# Mutating a minibinder against a Bacillales stress responsive A/B barrel domain

The target, a stress responsive A/B barrel domain from Bacillales: MVEHIVLVKFTEAPPAKEIDEVIDRTLDLKNHIPGIVDIQQGRNFSNRSKGYELGLTVRFDSREALERYEPHPKHQEIIAYLKETGLEDIIVVDFDLPS

The starting 86-residue minibinder: SYSKYIKMFLENSGEYIAIQELPNGDEKWYYIKGDTWYFYDGDKFIKAKVPKEETDEFIKKVKEEKLSADEFIKLAEEILKRLGVL

A model of the two together, with the target as the first chain:
């Protein structure tokens, strides 16, 4: 199993409706992309956020599932929407989990 | 038959997408970014570098003939089979 973590920073805070849309579409990926064990996304409420306003965790059953996820059209549609919403930067953490 | 989901072209980014839902609920899709082509049919996943001339000719045809998702997928499959990737 693999854990995939993404932190998202925007040039300026997007409207709440746009963030809700990103979250809804991201959570729906589990219904369309094989190999997702669990997926969660939410707003970062930490006072140590360093400006990263949105957090994502995705657990995959394999590294191959993570590889298929990255180019998947429904995932790429969300990335395009994030860029339109003012995507500035991301931090990605990928690590293996005990089977 | 299989065109329930709509293809999307990300023309400003040079990225092209086609998705087709199969009768069993699985998805068959292509994603093209630059000269890298990705394919998935519910079982087989392919990542391949396609010659620039092939990619450019394919994209030109898609845009000029306004290919449907089914036509996009059929032509992309033919190209990958000819190149020995499929």
């Amino acid at each position: 199993m693999v854990e995939h973590i993404v932190l998202v920073k925007f040039t300026e805070a997007p409207p709440a409706k746009e963030i809700d849309e990103v979250i809804d579409r991201t959570l729906d990926l589990k219904n369309h992309i094989p190999g997702i064990v669990d997926i969660q996304q939410g707003r970062n409420f930490s006072n140590r956020s360093k400006g990263y306003e949105l957090g994502l965790t995705v657990r995959f059953d394999s590294r191959e599932a993570l590889e298929r996820y990255e180019p998947h059209p429904k995932h790429q549609e969300i990335i395009a929407y994030l860029k339109e919403t003012g995507l500035e930067d991301i931090i990605v953490v990928d690590f293996d989990l005990p089977s | 038959s299989y065109s329930k989901y709509i293809k999307m072209f990300l023309e400003n980014s040079g990225e092209y997408i086609a998705i087709q839902e199969l009768p069993n609920g699985d998805e068959k899709w292509y994603y093209i970014k630059g000269d890298t082509w990705y394919f998935y049919d519910g079982d087989k996943f392919i990542k391949a570098k396609v010659p620039k001339e092939e990619t450019d000719e394919f994209i030109k045809k898609v845009k000029e003939e306004k290919l449907s998702a089914d036509e996009f997928i059929k032509l992309a499959e033919e190209i990958l089979k000819r190149l020995g990737v499929l």

The site on the target combines helical residues (Asp28, His32, Glu67, Arg68, Pro73, Lys74, Gln76, Glu77, Ala80) with loop residues Pro34, Pro71 and His72. All structures and outcomes here are computed, not measured in an experiment.

Every mutation is in the binder. Each mutant is built on and compared with the reference, meaning the best design so far. The first reference is the starting design, which has no reliably predicted binding position.

## p.Met8Tyr/p.Tyr31Ile

This pair adds an aromatic ring to strand 1 and removes one from strand 3; neither original residue has assignable contacts. Once it is made, the binder is predicted to grip the target more loosely than the reference does. The mutant cannot be placed reliably either, so contacts offer no explanation.

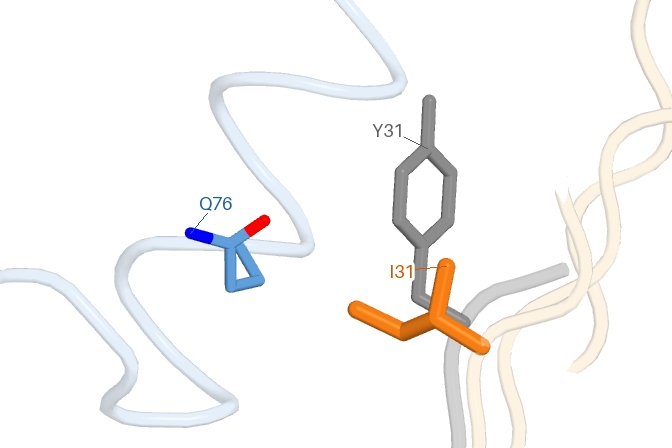
p.Tyr31Ile near target Gln76, with the old binder laid onto the new pose (old side chain gray, new one orange, target residues blue). Throughout, dashed lines are the polar contacts of just the one model drawn; a bond that most other predictions lack is treated as absent in the text.

## p.Glu27Asn/p.Tyr31Leu/p.Phe45Trp

Strand 3 loses a charge and a ring, while strand 5 gets a larger ring, all at positions whose partners are unknown. The binder bearing these mutations is expected to stick worse than the reference. Its placement stays uncertain, and no single mutation can be blamed.

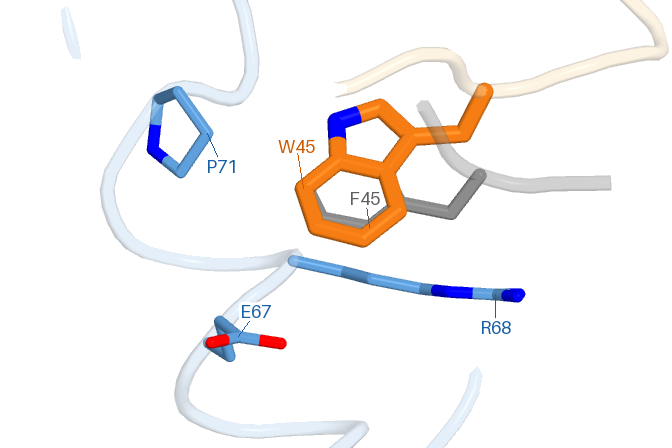
p.Phe45Trp beside target Glu67, Arg68 and Pro71.

## p.Tyr40Arg

A strand 4 tyrosine with undetermined contacts becomes a flexible, positive arginine. Binding-wise, the mutant is modelled as impaired. Without a dependable complex the cause is unclear, and the starting design remains the reference.

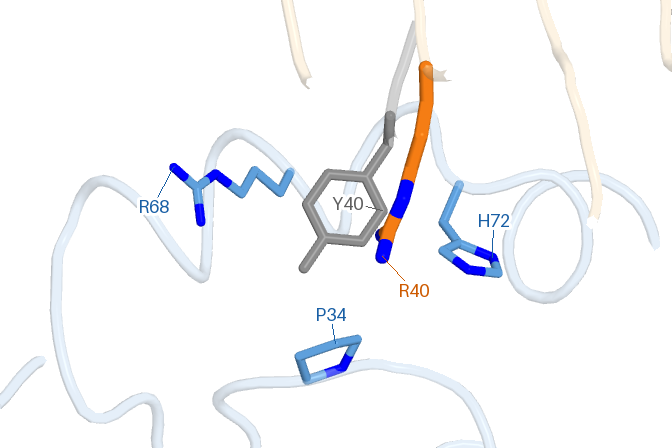
p.Tyr40Arg with target Pro34, Arg68 and His72.

## p.Ile19Tyr

On strand 2, a branched isoleucine, also without known partners, becomes tyrosine. Benchmarked against the reference, the mutant ranks higher for predicted binding and is carried forward.

The binder now has a defined position, with its Tyr19 resting on target Pro73. Aromatic faces pair well with proline rings, whose slightly positive hydrogens attract the π electrons, so tyrosine plausibly supplies an anchor that isoleucine cannot.

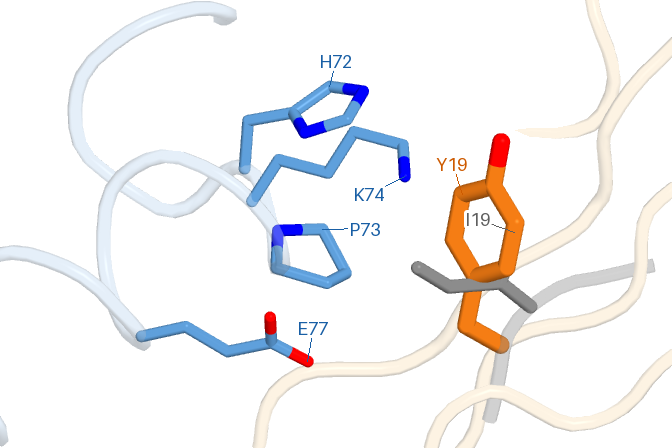
p.Ile19Tyr with target His72, Pro73, Lys74 and Glu77.

## p.Tyr38Ile/p.Phe45Tyr

Binder Tyr38, on strand 4, lies against target Pro71, while binder Phe45 touches target Glu67, Arg68 and Pro71. With both replaced, the predicted grip is looser than that of the reference.

The binder no longer docks convincingly. Losing the flat ring at position 38 may uncover the proline, though the two mutations are not separated here.

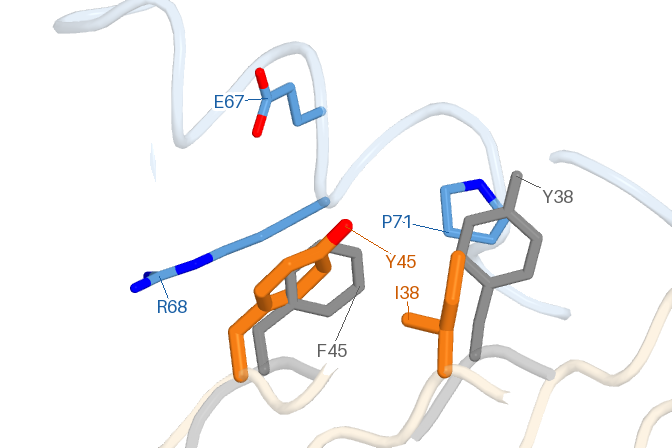
p.Tyr38Ile/p.Phe45Tyr near target Glu67, Arg68 and Pro71.

## p.Glu15Asp/p.Tyr31Glu

Binder Glu15, on strand 2, only grazes target Gln76 and Lys83. Binder Tyr31 sits against target Pro71 and Gln76 and hydrogen bonds to the latter. The double mutant is predicted to stick far worse than the reference.

No clear binding position survives. Glutamate probably makes a poor substitute for a ring covering a nonpolar proline, although shortening residue 15 may also contribute.

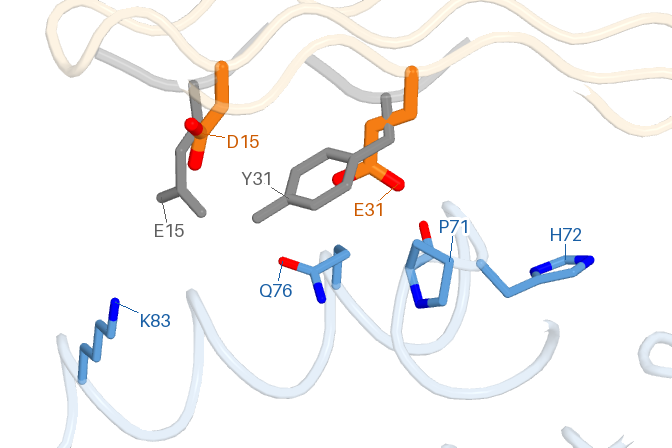
p.Glu15Asp/p.Tyr31Glu with target Pro71, His72, Gln76 and Lys83.

## p.Glu15Leu

Here the glutamate that brushes target Gln76 and Lys83 becomes a hydrophobic leucine. In terms of computed binding, the mutant is impaired, and its docking becomes uncertain. Such light contacts hardly explain this, though a longer-range attraction to the target lysine could matter.

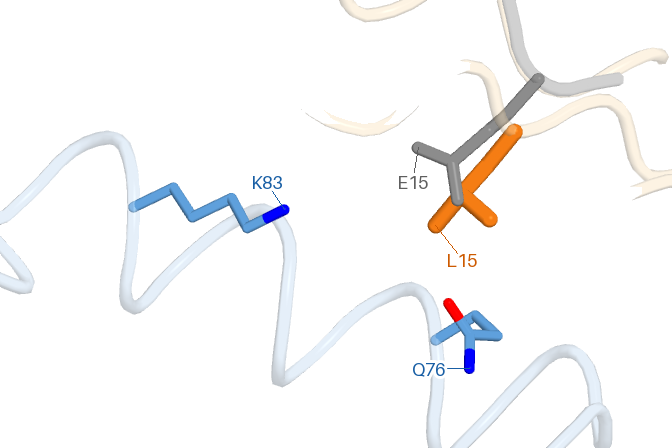
p.Glu15Leu near target Gln76 and Lys83.

## p.Glu27Gln/p.Phe45Tyr

Binder Glu27 touches and hydrogen bonds to target His72, and binder Phe45 covers target Glu67, Arg68 and Pro71. One loses its charge and the other gains a hydroxyl. Set against the reference, this mutant ranks higher for predicted binding, so both mutations stay.

Gln27 keeps a hydrogen bond to target His72 and adds one to the backbone of target His32, while Tyr45 lies on target Arg68 and Pro71. Elsewhere, binder Tyr19 reaches target His72, and binder Glu21 hydrogen bonds to target His32. Unlike a carboxylate, an amide both donates and accepts hydrogen bonds, which may help it bridge two target segments. Neither mutation can be credited alone.

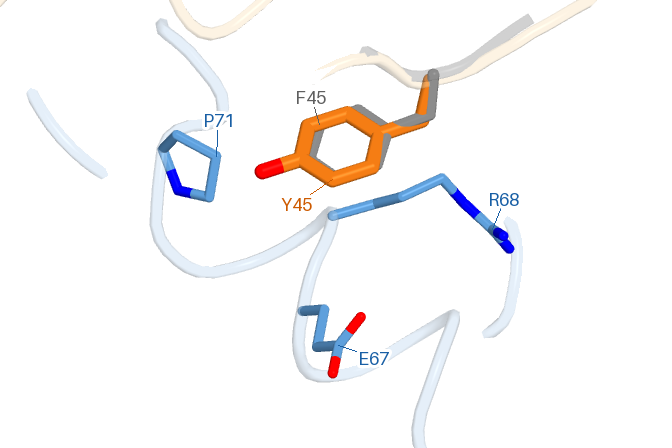
p.Phe45Tyr beside target Glu67, Arg68 and Pro71.

## p.Tyr31Ala

Alanine removes the binder ring that contacts target Pro71 and Gln76, along with its hydrogen-bonding hydroxyl. Once this mutation is made, the binder is expected to grip far more loosely than the reference.

The complex loses its defined arrangement. This single mutation isolates the importance of Tyr31, probably for both packing and hydrogen bonding, and agrees with the earlier mutants carrying isoleucine, leucine or glutamate here.

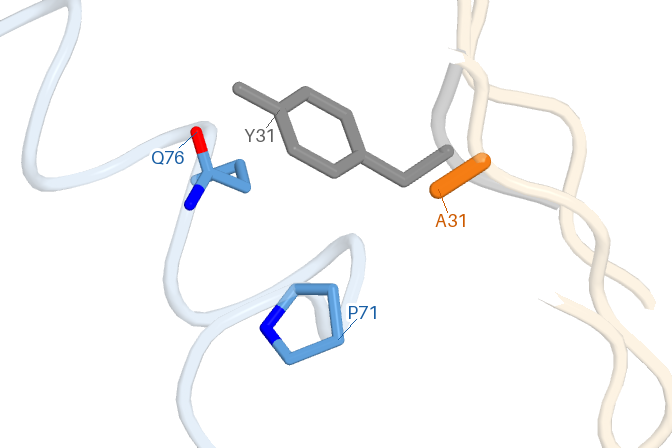
p.Tyr31Ala with target Pro71 and Gln76.

## p.Trp29Ala/p.Tyr38Ile

Binder Trp29, on strand 3, spans target Pro71, His72 and Pro73, and binder Tyr38 also meets target Pro71. With both rings gone, the binder sticks far worse than the reference in the prediction.

It cannot be placed with confidence. The likely cause is lost cover over the target prolines, since a methyl group cannot fill the space of an indole, but each mutation's share is unknown.

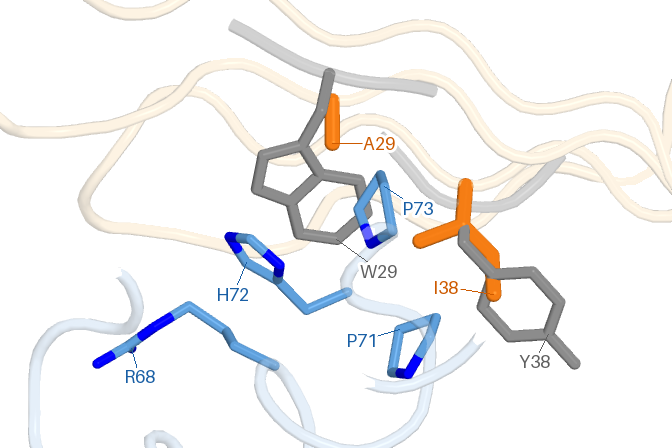
p.Trp29Ala/p.Tyr38Ile laid onto the earlier design's pose, with target Arg68, Pro71, His72 and Pro73.

## p.Glu21Lys/p.Tyr45Val

Binder Glu21, on strand 2, hydrogen bonds to target His32, and binder Tyr45 leans on target Arg68 and Pro71. For binding, this charge reversal plus smaller side chain is predicted to be an impairment.

Lys21 bonds instead to the backbone of target Asn31, and Val45 still touches target Arg68 and Pro71. Valine may cover the same partners less fully, or the replacement hydrogen bond may be worth less.

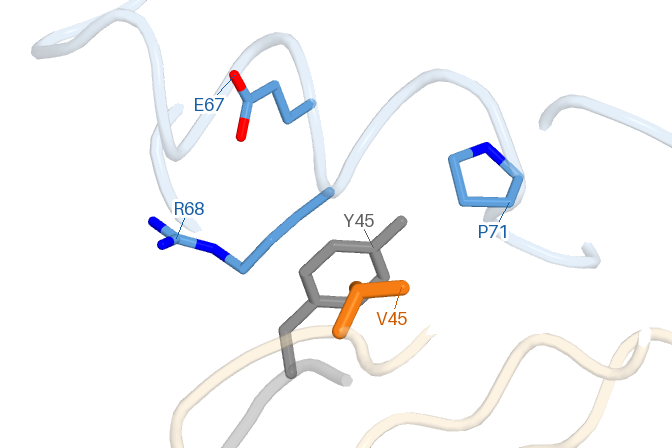
p.Tyr45Val beside target Glu67, Arg68 and Pro71.

## p.Leu10Arg/p.Asn12Asp

Neither binder Leu10, on strand 1, nor binder Asn12, in a loop, touches the target consistently. Compared with the reference, the mutant ranks higher for computed binding and replaces it.

Arg10 just skims target Ala80, and Asp12 has no lasting partner. These contacts do not account for the gain.

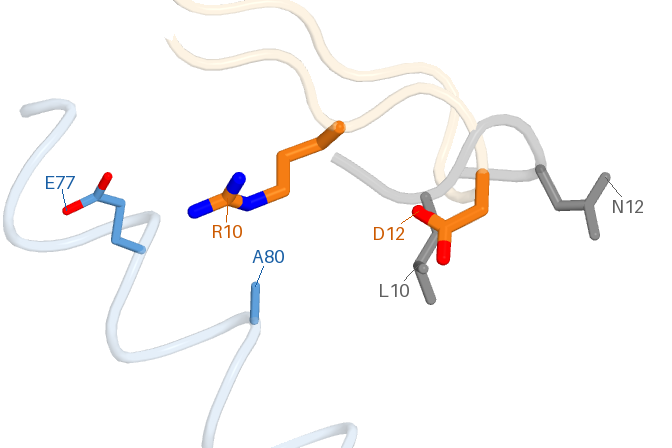
p.Leu10Arg/p.Asn12Asp near target Glu77 and Ala80, with the old binder laid onto the new pose.

## p.Trp29Leu/p.Tyr45Leu

Binder Trp29 covers target Pro71 through Pro73, and in this reference binder Tyr45 meets target Glu67, Arg68 and Pro71. Once both become leucine, the modelled grip is far looser.

No trustworthy docking remains. Leucine is hydrophobic too, which suggests that at least one of these positions needs the breadth and flatness of a ring.

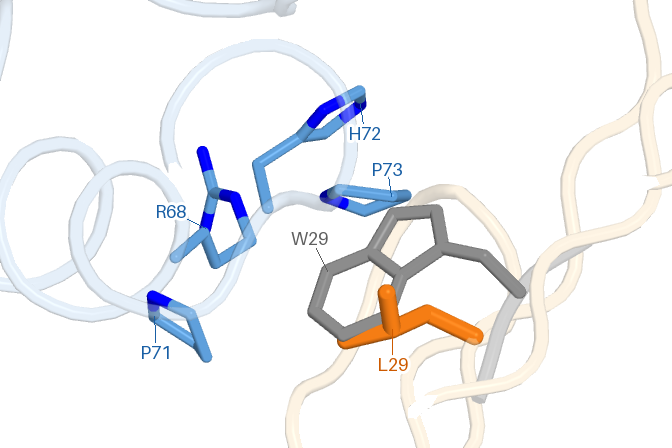
p.Trp29Leu with target Arg68, Pro71, His72 and Pro73.

## p.Lys7Ile/p.Gln20Tyr/p.Tyr30Phe

These binder residues, on strands 1, 2 and 3, make no persistent target contact. The binder bearing all three mutations is predicted to stick better than the reference and is carried forward.

Of the three, only Phe30 reaches the target, grazing Pro73. Binder Ser1 now touches and hydrogen bonds to target His32, and binder Tyr2 meets target Asp24. Meanwhile, binder Glu21 and Tyr31 lose their hydrogen bonds, and binder Tyr40 leaves target Pro34. The more hydrophobic residues may alter how the sheet sits, but the cause is unresolved.

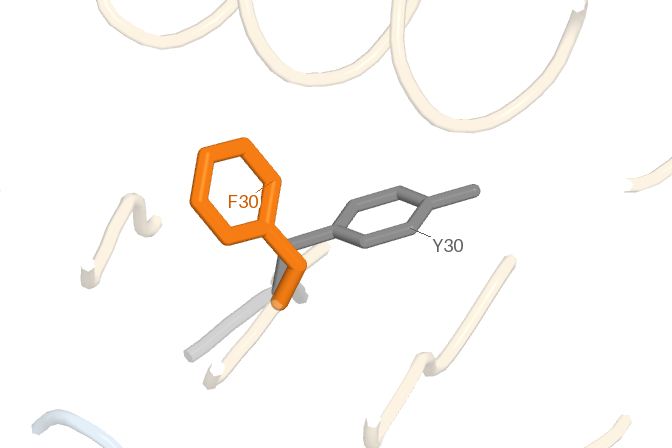
p.Tyr30Phe, with no target residue close enough to be drawn.

## p.Arg10Ser/p.Tyr19Thr

In the current reference, binder Arg10 hydrogen bonds to both the backbone and side chain of target Gln76. Binder Tyr19 lies across target His72, Pro73 and Lys74. Benchmarked against that design, the mutant ranks far lower for predicted binding.

Its position on the target becomes indefinite. Threonine is β-branched like the original isoleucine, so the result fits a need for a ring at position 19, though serine's shorter reach may also cost.

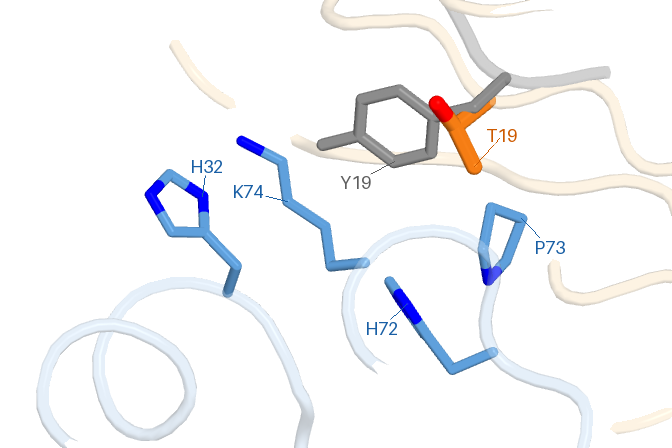
p.Tyr19Thr laid onto the earlier design's pose, with target His32, His72, Pro73 and Lys74.

## p.Ser3Asp/p.Met8Arg

Binder Ser3, in a loop, hydrogen bonds to target Glu77 and, through its own backbone, to target Lys74. Binder Met8 rests against target Gln76 and Glu77. Binding-wise, the mutant is predicted to be improved, and both mutations are kept.

Asp3 retains only the backbone bond, while Arg8 lies along target Glu77 and forms a salt bridge with it. The hydrogen bonds from binder Glu21 and Tyr31 return, and binder Tyr45 picks up target Pro71 again, while binder Ser1 and Tyr2 lose their recent contacts. Charge pairing is a plausible reason for the gain, although Arg8 is not tested alone.

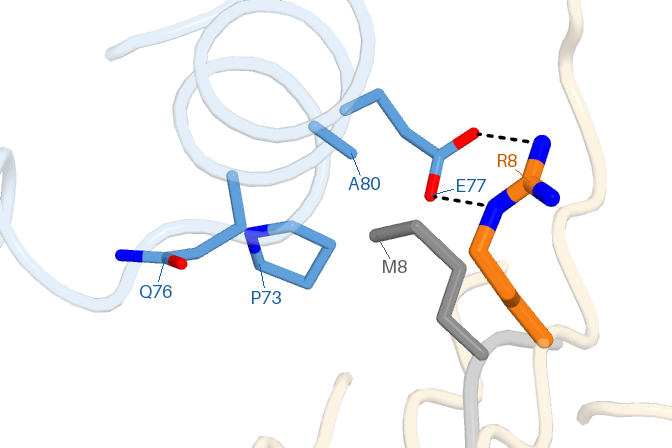
p.Met8Arg with target Pro73, Gln76, Glu77 and Ala80.

## The resulting design and what the target favors

This last mutant is the best overall, with a confidently modelled interface and far better predicted binding than the start.

Its sequence: SYDKYIIRFREDSGEYIAYYELPNGDQKWFYIKGDTWYFYDGDKYIKAKVPKEETDEFIKKVKEEKLSADEFIKLAEEILKRLGVL

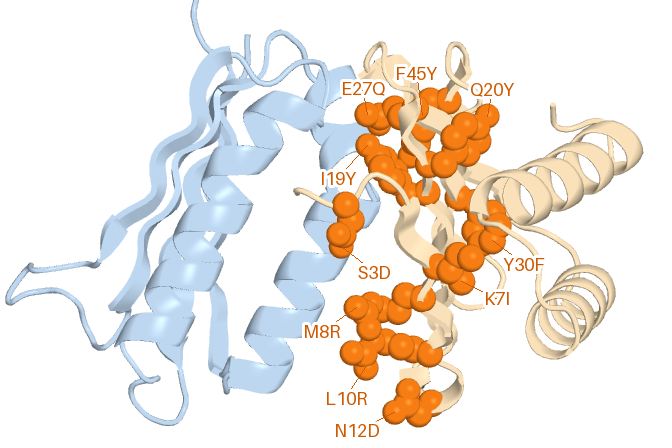
The whole final complex, with the target pale blue, the binder pale orange and side chains that differ from the start as orange spheres.

The predictions favor an aromatic sheet face over target Pro71, His72 and Pro73, built from binder Tyr19, Trp29, Tyr31, Tyr38 and Tyr45. Single mutations support the tyrosines at 19 and 31; evidence for the other rings comes from combined mutations.

Around that core, the favored designs carry matched polar groups: an amide at binder position 27 linking target His32 and His72, a glutamate at 21 for target His32, and an arginine at 8 for target Glu77. The predictions argue against leucine in place of binder Glu15 and, at least in the starting design, arginine at 40. Above all, they disfavor trading the central rings for small, aliphatic or charged side chains.